# Shaping a nanobody against a phage head-tail adapter protein

The target was a phage head-tail adapter protein from Coriobacteriia: MQGEQVTVIRRTAKRDELGEPAGFTEEREQVENVVVYPGATADLAASRPEGVTVAFTLCFPKSYEGELRGCSVLVRGVEHKVVGDPQRYAPENTPGDWNLTAEVSRTDG

The starting binder was a 113-residue nanobody: EVQLVESGGGVVQPGGSLRLSCVASRISFRLLFMAWYRQTPGNQRDWLATILYFGAASYADSVKGRFTVSRDNAKNTVYLQMNSLRPEDTALYYCRDNGGNYWGQGTLVTVSS

Folding the sequences together gives this model.
């Protein structure tokens, strides 16, 4: 077991039959084998918004097929917000088990 | 820019072992994804193993159980321990920084009886 479990949280706005806001649905997905390490990665520095403090860099396994834009991730029980719009590397450029690197920031501010 | 230098290749008998090293220099950041590949004449480079910064690793089926990748981040060095070597492991072995798409020059391994 090389990674740890995290939980991806996606919140989607709902609309009623008149198109008005009607709350949110929240979907949670546990993802196994995510490699977690502290701090930012230089690989993503150019796309990081100014002023963001990165708590962790996460490497998701290829078996995870979800999109992370706009999501939160529970890391060791603490909610973090996904920074930016993480993209998968092309498969030919990331052989092995992991292909999606994302930075996350604390949401307690 | 990253510069990668492999070493440790040589001639060994079938069943033998070798340990390859790849030293990274001219870096200003942590190298997240490091990998080993090999190439035989007339063929494309074959992926062998990938190691992430904190040691998580994956392997091609052809080398699982025989090869082990590791890294020493204080020395910016990645290793490939090759055991139970076979004649078909004869190749030029490369390390690669997959995130930045940089390659080393390669080190030759010959397994011959």
């Amino acid at each position: 077991m090389q990674g740890e479990q995290v939980t991806v949280i996606r919140r989607t706005a709902k609309r009623d039959e008149l198109g008005e806001p009607a709350g949110f649905t929240e979907e949670r997905e546990q993802v196994e084998n995510v490699v977690v390490y502290p701090g930012a990665t230089a690989d993503l520095a150019a796309s990081r918004p100014e002023g963001v403090t990165v708590a962790f860099t996460l490497c998701f396994p290829k078996s995870y097929e979800g999109e992370l834009r706009g999501c939160s991730v529970l890391v060791r029980g603490v909610e973090h917000k996904v920074v930016g719009d993480p993209q998968r590397y092309a498969p030919e450029n990331t052989p092995g088990d992991w292909n999606l690197t994302a930075e996350v920031s604390r949401t307690d501010g | 820019e990253v510069q990668l230098v492999e070493s440790g290749g040589g001639v060994v008998q079938p069943g033998g072992s070798l340990r390859l090293s790849c030293v990274a220099s001219r870096i200003s950041f942590r190298l997240l994804f490091m990998a080993w590949y090999r190439q035989t004449p007339g063929n494309q480079r074959d992926w062998l193993a990938t190691i992430l910064y904190f040691g998580a690793a994956s392997y091609a089926d052809s080398v699982k159980g025989r090869f082990t990748v590791s890294r020493d981040n204080a020395k910016n060095t990645v290793y490939l321990q090759m055991n139970s070597l076979r004649p078909e492991d004869t190749a030029l072995y490369y390390c690669r920084d997959n995130g930045g798409n940089y390659w080393g020059q390669g080190t030759l391994v010959t397994v011959s009886s």

The site combined target strands bearing Val35, Tyr37, Thr57, Cys59 and Asn99 to Thr101, a helical patch at Asp43 and Leu44, and loops bearing Gln2, Thr41, Tyr89 and Asn93 to Trp98. Numbering runs sequentially along each chain and follows no antibody scheme. Every structure and every verdict on binding came from prediction, with nothing measured.

## The CDR1 and CDR2 loops

The first candidate carried R30L+L32Y in CDR1. The starting design had no reliable placement on the target, so the old residues had no assignable partners. With both changes present, the binder's hold was predicted to loosen. The variant could not be placed either, leaving the result unexplained, and the starting design remained the current lead.

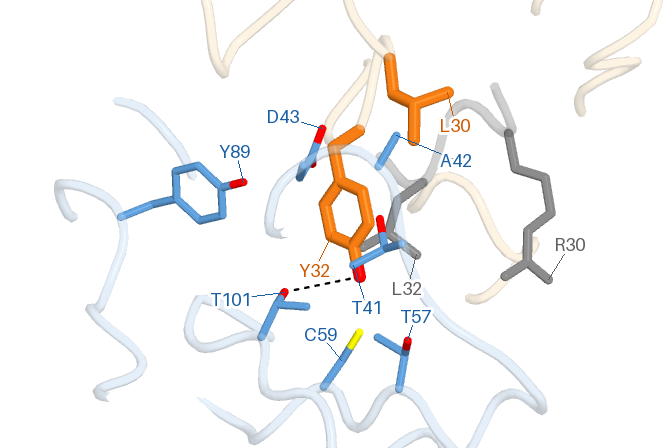
R30L+L32Y near target Thr41, Asp43 and Tyr89, with old side chains in gray, new ones in orange and target residues in blue. Each close-up shows one of several predicted models, with close polar atoms joined by dashes; the description keeps to bonds found in a majority of the models.

A56T+A57L enlarged adjacent CDR2 alanines, whose partners were likewise unknown. Predicted binding worsened. Again no dependable complex emerged to suggest why, and the pair was dropped.

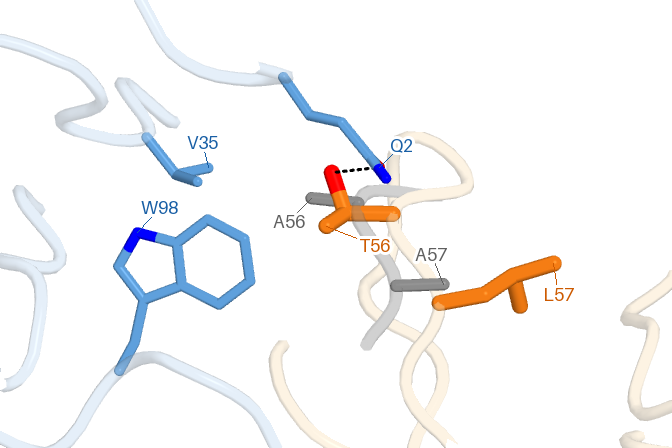
A56T+A57L beside target Gln2, Val35 and Trp98.

F54P exchanged a CDR2 phenylalanine, also without defined contacts, for proline. In this variant, computed recognition of the target was better. The binder now took up a well-defined position, with its Pro54 against target Tyr37 and Thr57. Proline restricts the backbone and is much smaller than phenylalanine, so it may have favored a suitable turn or removed an obstruction. This candidate became the current lead.

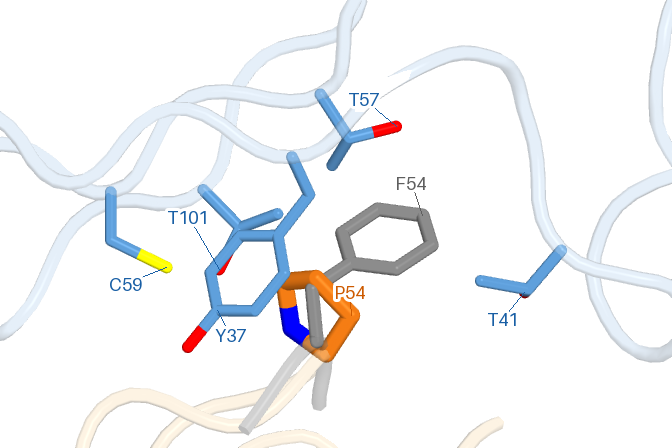
F54P near target Tyr37 and Thr57, with the old binder superimposed on the new pose.

Y53E altered the neighboring tyrosine, which lay against target Thr41, Asp43, Leu44 and Thr101, hydrogen bonding to Thr41 and, through its backbone, to Thr101. Relative to the current lead, modelled binding deteriorated, and the placement became uncertain. Glutamate probably gave up aromatic packing while bringing a negative charge toward target Asp43. It was not kept.

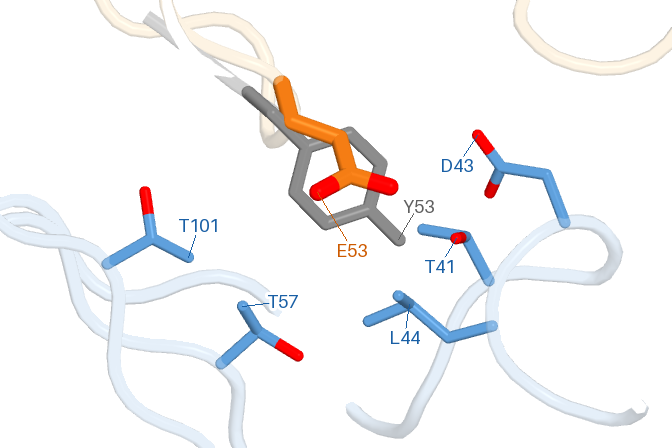
Y53E overlaid on the earlier pose, near target Thr41, Asp43, Leu44 and Thr101.

L32W enlarged a CDR1 leucine that rested on target Tyr89. Compared with the current lead, this binder showed a large loss of predicted affinity and was discarded. It had no settled orientation, perhaps because the indole ring needed more room than the site offered.

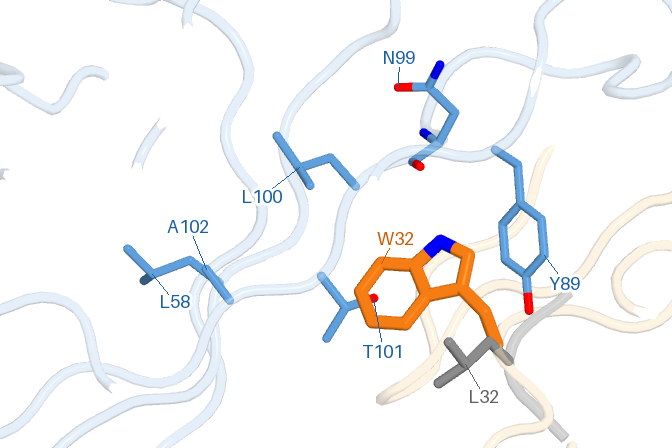
L32W overlaid on the earlier pose, near target Tyr89, Leu100 and Thr101.

T50Y replaced a CDR2 threonine that hydrogen bonded to the backbone of target Pro95. Computed binding came out far weaker than for the current lead, with no reliable complex. Tyrosine also has a hydroxyl, but carries it much farther out, probably too far to preserve that bond. Threonine stayed.

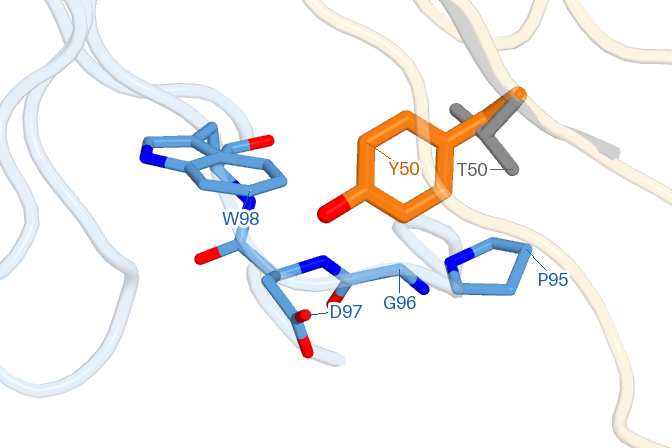
T50Y overlaid on the earlier pose, beside target Pro95 to Trp98.

## CDR3 and its neighboring loops

N98G+G99E changed CDR3, where binder Asn98 hydrogen bonded to the backbone of target Asn93 and binder Gly99 grazed target Tyr89. With this pair, the binder's hold was predicted to tighten. The new Glu99 packed against target Tyr89, while the new Gly98 only brushed target Tyr89 and Thr94. Elsewhere, binder Phe33 reached target Pro95, and binder Tyr53 left target Leu44. The added packing may have helped, although neither change could be credited alone. Both entered the current lead.

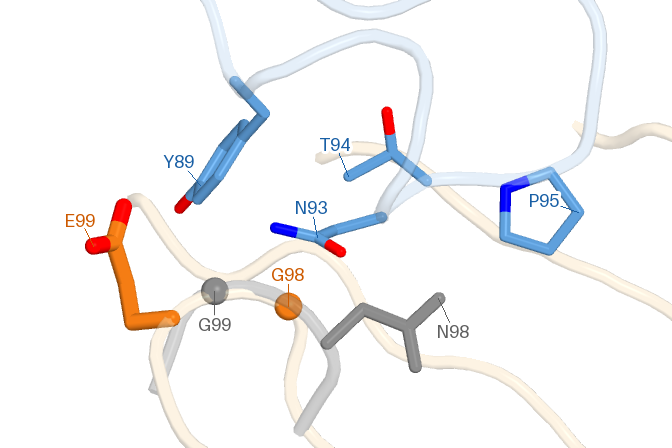
N98G+G99E beside target Tyr89, Asn93, Thr94 and Pro95.

Y53I put a branched aliphatic residue in place of the CDR2 tyrosine, which in this lead made a backbone hydrogen bond to target Thr101. Predicted binding worsened sharply. The binder shifted, setting its Ile53 against target Val35, Thr57 and Cys59, while binder Phe33, Leu52 and Pro54 lost contact with target Pro95, Leu100 and Thr57, respectively. The new local packing apparently came at the expense of the wider fit, and the change was rejected.

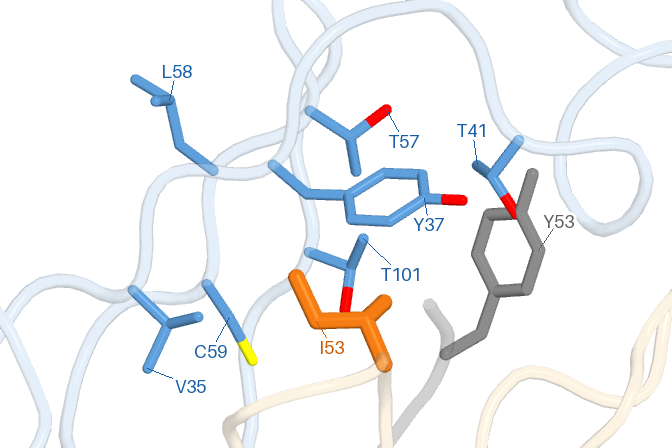
Y53I among target Val35, Thr57, Cys59 and Thr101.

F29Y+G100V changed a CDR1 and a CDR3 residue, neither in steady contact with the target. In this variant, modelled recognition was better. The new residues made no lasting contact either, but binder Leu32 now met target Asp43, and binder Arg96 and the Gly98 backbone hydrogen bonded to target Thr94. Binder Phe33 and Trp47 lost their packing on target Pro95 and Gly96, respectively. The benefit was presumably indirect, perhaps through loop shape, and the pair was carried forward together.

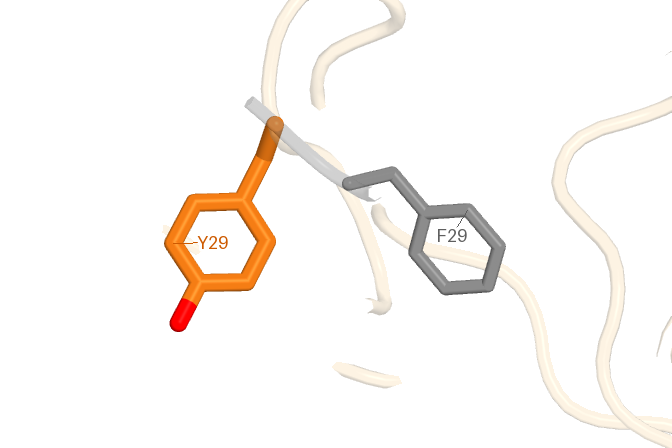
F29Y, with the old binder superimposed on the new pose and no target residue near enough to draw.

Y53D+G55H altered both sides of the binder's Pro54. Its Tyr53 had packed against target Thr41 and Asp43 and hydrogen bonded to Thr41 and Thr101, while its Gly55 backbone bonded to target Tyr37. Relative to the current lead, computed binding deteriorated greatly. The aspartate kept the tyrosine's hydrogen bonds but sat near the like charge of target Asp43. The histidine lost the glycine's bond and only skimmed target Gln2 and Tyr37. Either defect could have contributed, and neither change was retained.

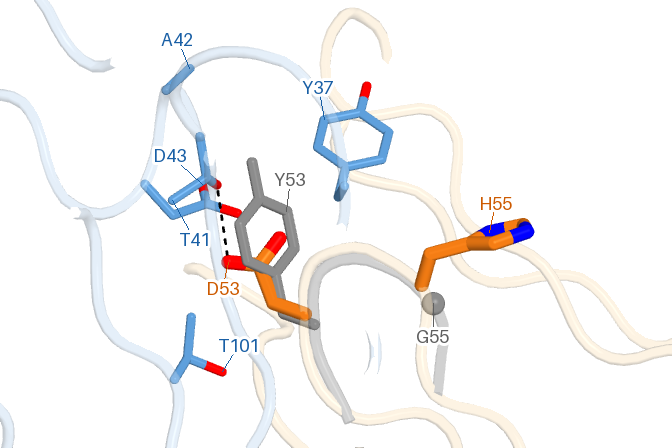
Y53D+G55H near target Tyr37, Thr41, Asp43 and Thr101.

G98N+E99G restored the original residues at these CDR3 positions. Binder Gly98 had made a backbone hydrogen bond to target Thr94, and binder Glu99 had lain against target Tyr89 and bonded to the backbone of target Ala90. Compared with the current lead, this binder showed a gain in predicted affinity. Its Asn98 packed against target Thr94, and its Gly99 scarcely reached target Tyr89. Binder Trp47 and Tyr53 regained packing on target Gly96 and Thr101, respectively, although binder Arg96 lost its bond to target Thr94.

The glycine and glutamate pair had helped before F29Y+G100V arrived, so its value seemed to depend on the surrounding sequence. The reverted design became the current lead.

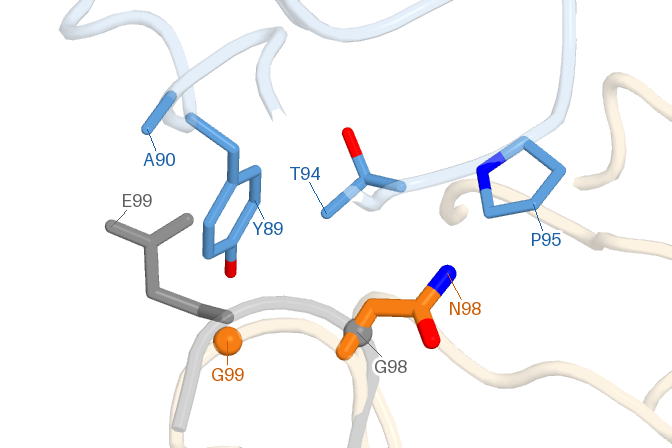
G98N+E99G beside target Tyr89, Ala90, Thr94 and Pro95.

## The CDR2 contact surface and its rim

A57T+V100G changed binder Ala57, whose backbone hydrogen bonded to target Gln2, and binder Val100, which had no steady partner. With both present, the binder's hold was expected to loosen greatly. The threonine added a hydrogen bond to target Gln2, but the binder moved. CDR1 gained contacts with target Tyr37, Pro38 and Ala42, while binder Leu52 left target Tyr89, Asn99 and Leu100. That lost packing probably outweighed the gains, and the candidate was set aside.

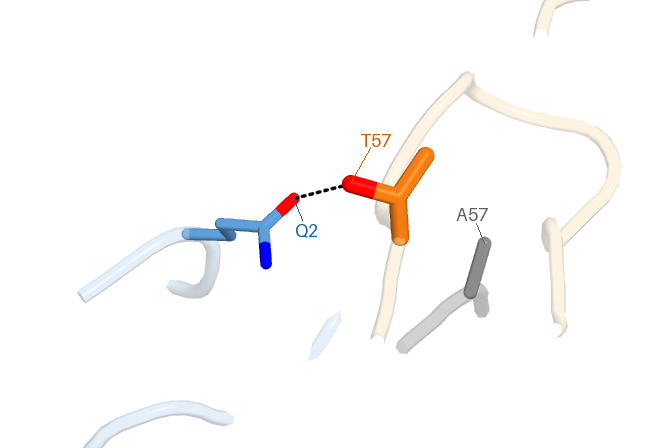
A57T beside target Gln2.

L52F+Y53F placed phenylalanines side by side in CDR2. Binder Leu52 had nestled among target Cys59, Tyr89, Trp98, Asn99 and Leu100, and binder Tyr53 had covered target Thr41, Asp43, Leu44 and Thr101. Predicted binding came out far weaker than for the current lead, and the orientation became unreliable. Crowding at position 52 or the missing hydroxyl at 53 could have been responsible. The lead was unchanged.

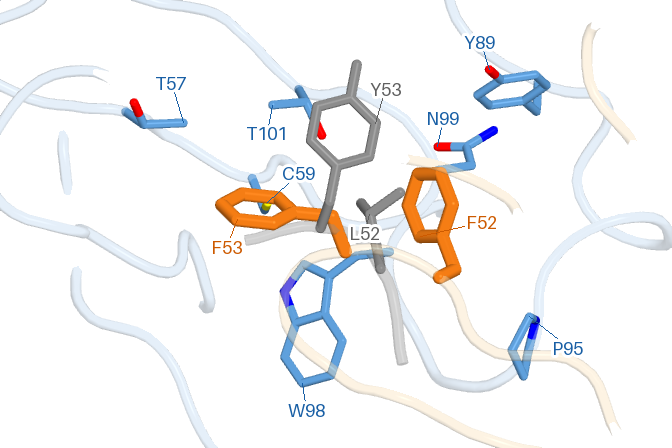
L52F+Y53F among target Cys59, Tyr89, Trp98 and Thr101.

L32I+L52M made conservative exchanges at binder Leu32, which touched target Asp43, and at the same enclosed Leu52. Modelled binding worsened markedly. In a shifted complex, the isoleucine met target Tyr37 and Thr41 and made a backbone hydrogen bond to target Asp43. The methionine kept target Cys59 and Trp98 but traded its other partners for target Val35 and Tyr37. Shape apparently mattered beyond hydrophobicity at one or both positions, and the leucines stayed.

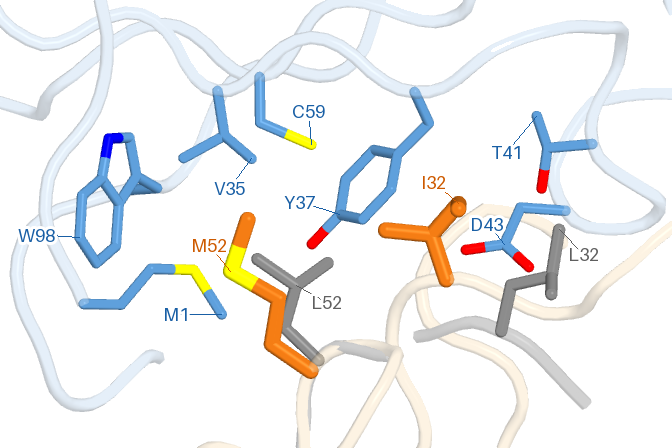
L32I+L52M near target Val35, Tyr37, Asp43 and Trp98, with the old binder superimposed on the new pose.

G99E alone replaced the CDR3 glycine that lightly touched target Tyr89. In this variant, computed recognition was poorer. The glutamate again packed against that tyrosine, and binder Thr50 gained packing on target Pro95, so the contacts did not explain the decline. Glycine was retained.

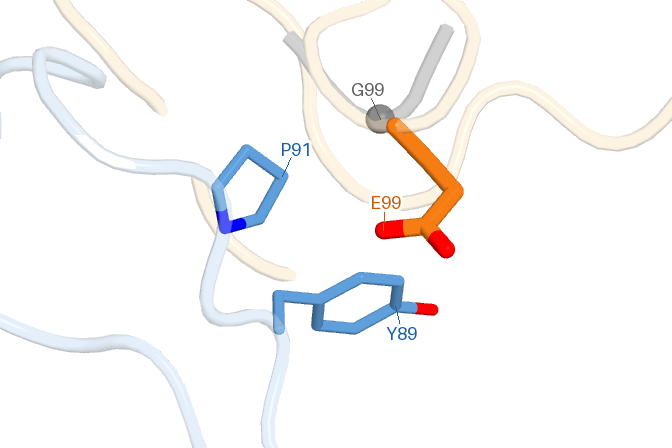
G99E beside target Tyr89 and Pro91.

L32I+Y53L changed the binder leucine next to target Asp43 and the tyrosine spanning target Thr41, Asp43, Leu44 and Thr101. Relative to the current lead, predicted binding deteriorated severely, and no trustworthy placement remained. The result fitted a preference for tyrosine at 53, but L32I had also appeared in another weakened candidate, so the cause could not be separated. Both were dropped.

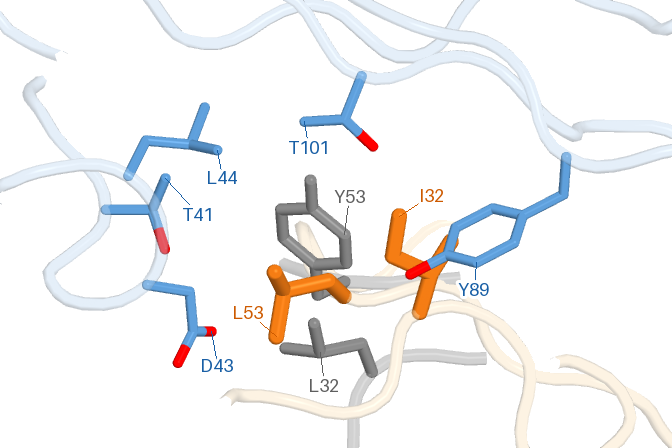
L32I+Y53L overlaid on the earlier pose, near target Thr41, Asp43, Leu44 and Thr101.

R30K+S58Q replaced binder Arg30, which formed a salt bridge with target Asp43, and binder Ser58, which sat against target Gly96 and hydrogen bonded to the backbone of target Asp97. Compared with the current lead, this binder showed a large loss of computed affinity and could not be positioned reliably. Lysine may have lacked arginine's reach and bonding geometry, or glutamine may have been too long for the serine's place. The pair was not adopted.

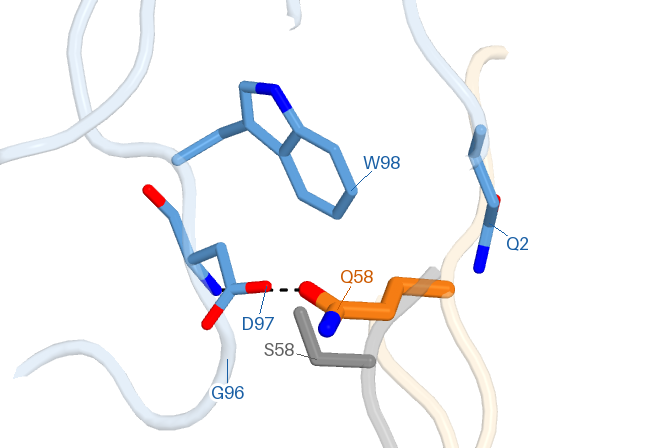
S58Q near target Gln2, Gly96, Asp97 and Trp98.

## The interface as a whole

The best design carried F29Y+F54P+G100V and was predicted to bind far better than the start, in a well-defined complex. Its sequence was: EVQLVESGGGVVQPGGSLRLSCVASRISYRLLFMAWYRQTPGNQRDWLATILYPGAASYADSVKGRFTVSRDNAKNTVYLQMNSLRPEDTALYYCRDNGVNYWGQGTLVTVSS

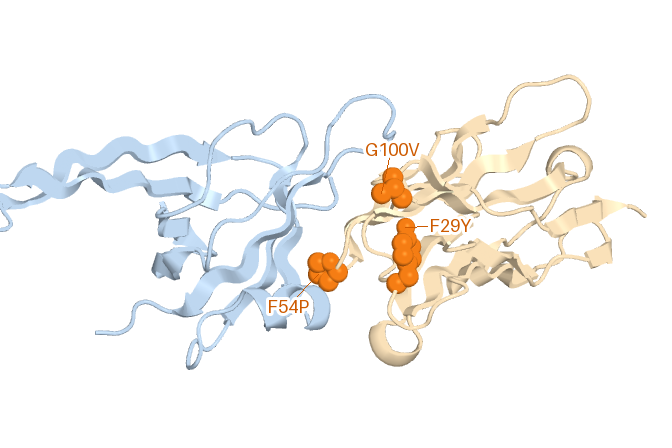
The final complex, with the target in pale blue, the binder in pale orange and side chains that differ from the start as orange spheres.

The predictions favored an interface centered on CDR2. Leucine at binder position 52 suited the largely hydrophobic patch around target Cys59, Tyr89, Trp98 and Leu100. Tyrosine at 53 spanned target Thr41 and Thr101, and every candidate that replaced it fared worse. Proline at 54, against target Tyr37 and Thr57, was the only change to improve predicted binding on its own. The favored designs kept small residues at binder Thr50, Gly55, Ala56, Ala57 and Ser58, which made hydrogen bonds involving the backbone of one chain or the other.

Around this center, the favored arrangement paired binder Arg30 and framework Arg71 with target Asp43, with binder Leu32 alongside. Binder Phe33, Trp47, Arg96 and Asn98 met the target loop from Tyr89 to Gly96. Tyrosine at binder position 29 and valine at 100 were favored as a pair despite lacking steady contacts, and in their presence glycine was preferred to glutamate at 99.

The predictions argued against acidic or aliphatic replacements at binder position 53 and bulky aromatics at 32 or 50. They also disfavored changes that gained a local contact while pulling binder Leu52 away from its partners.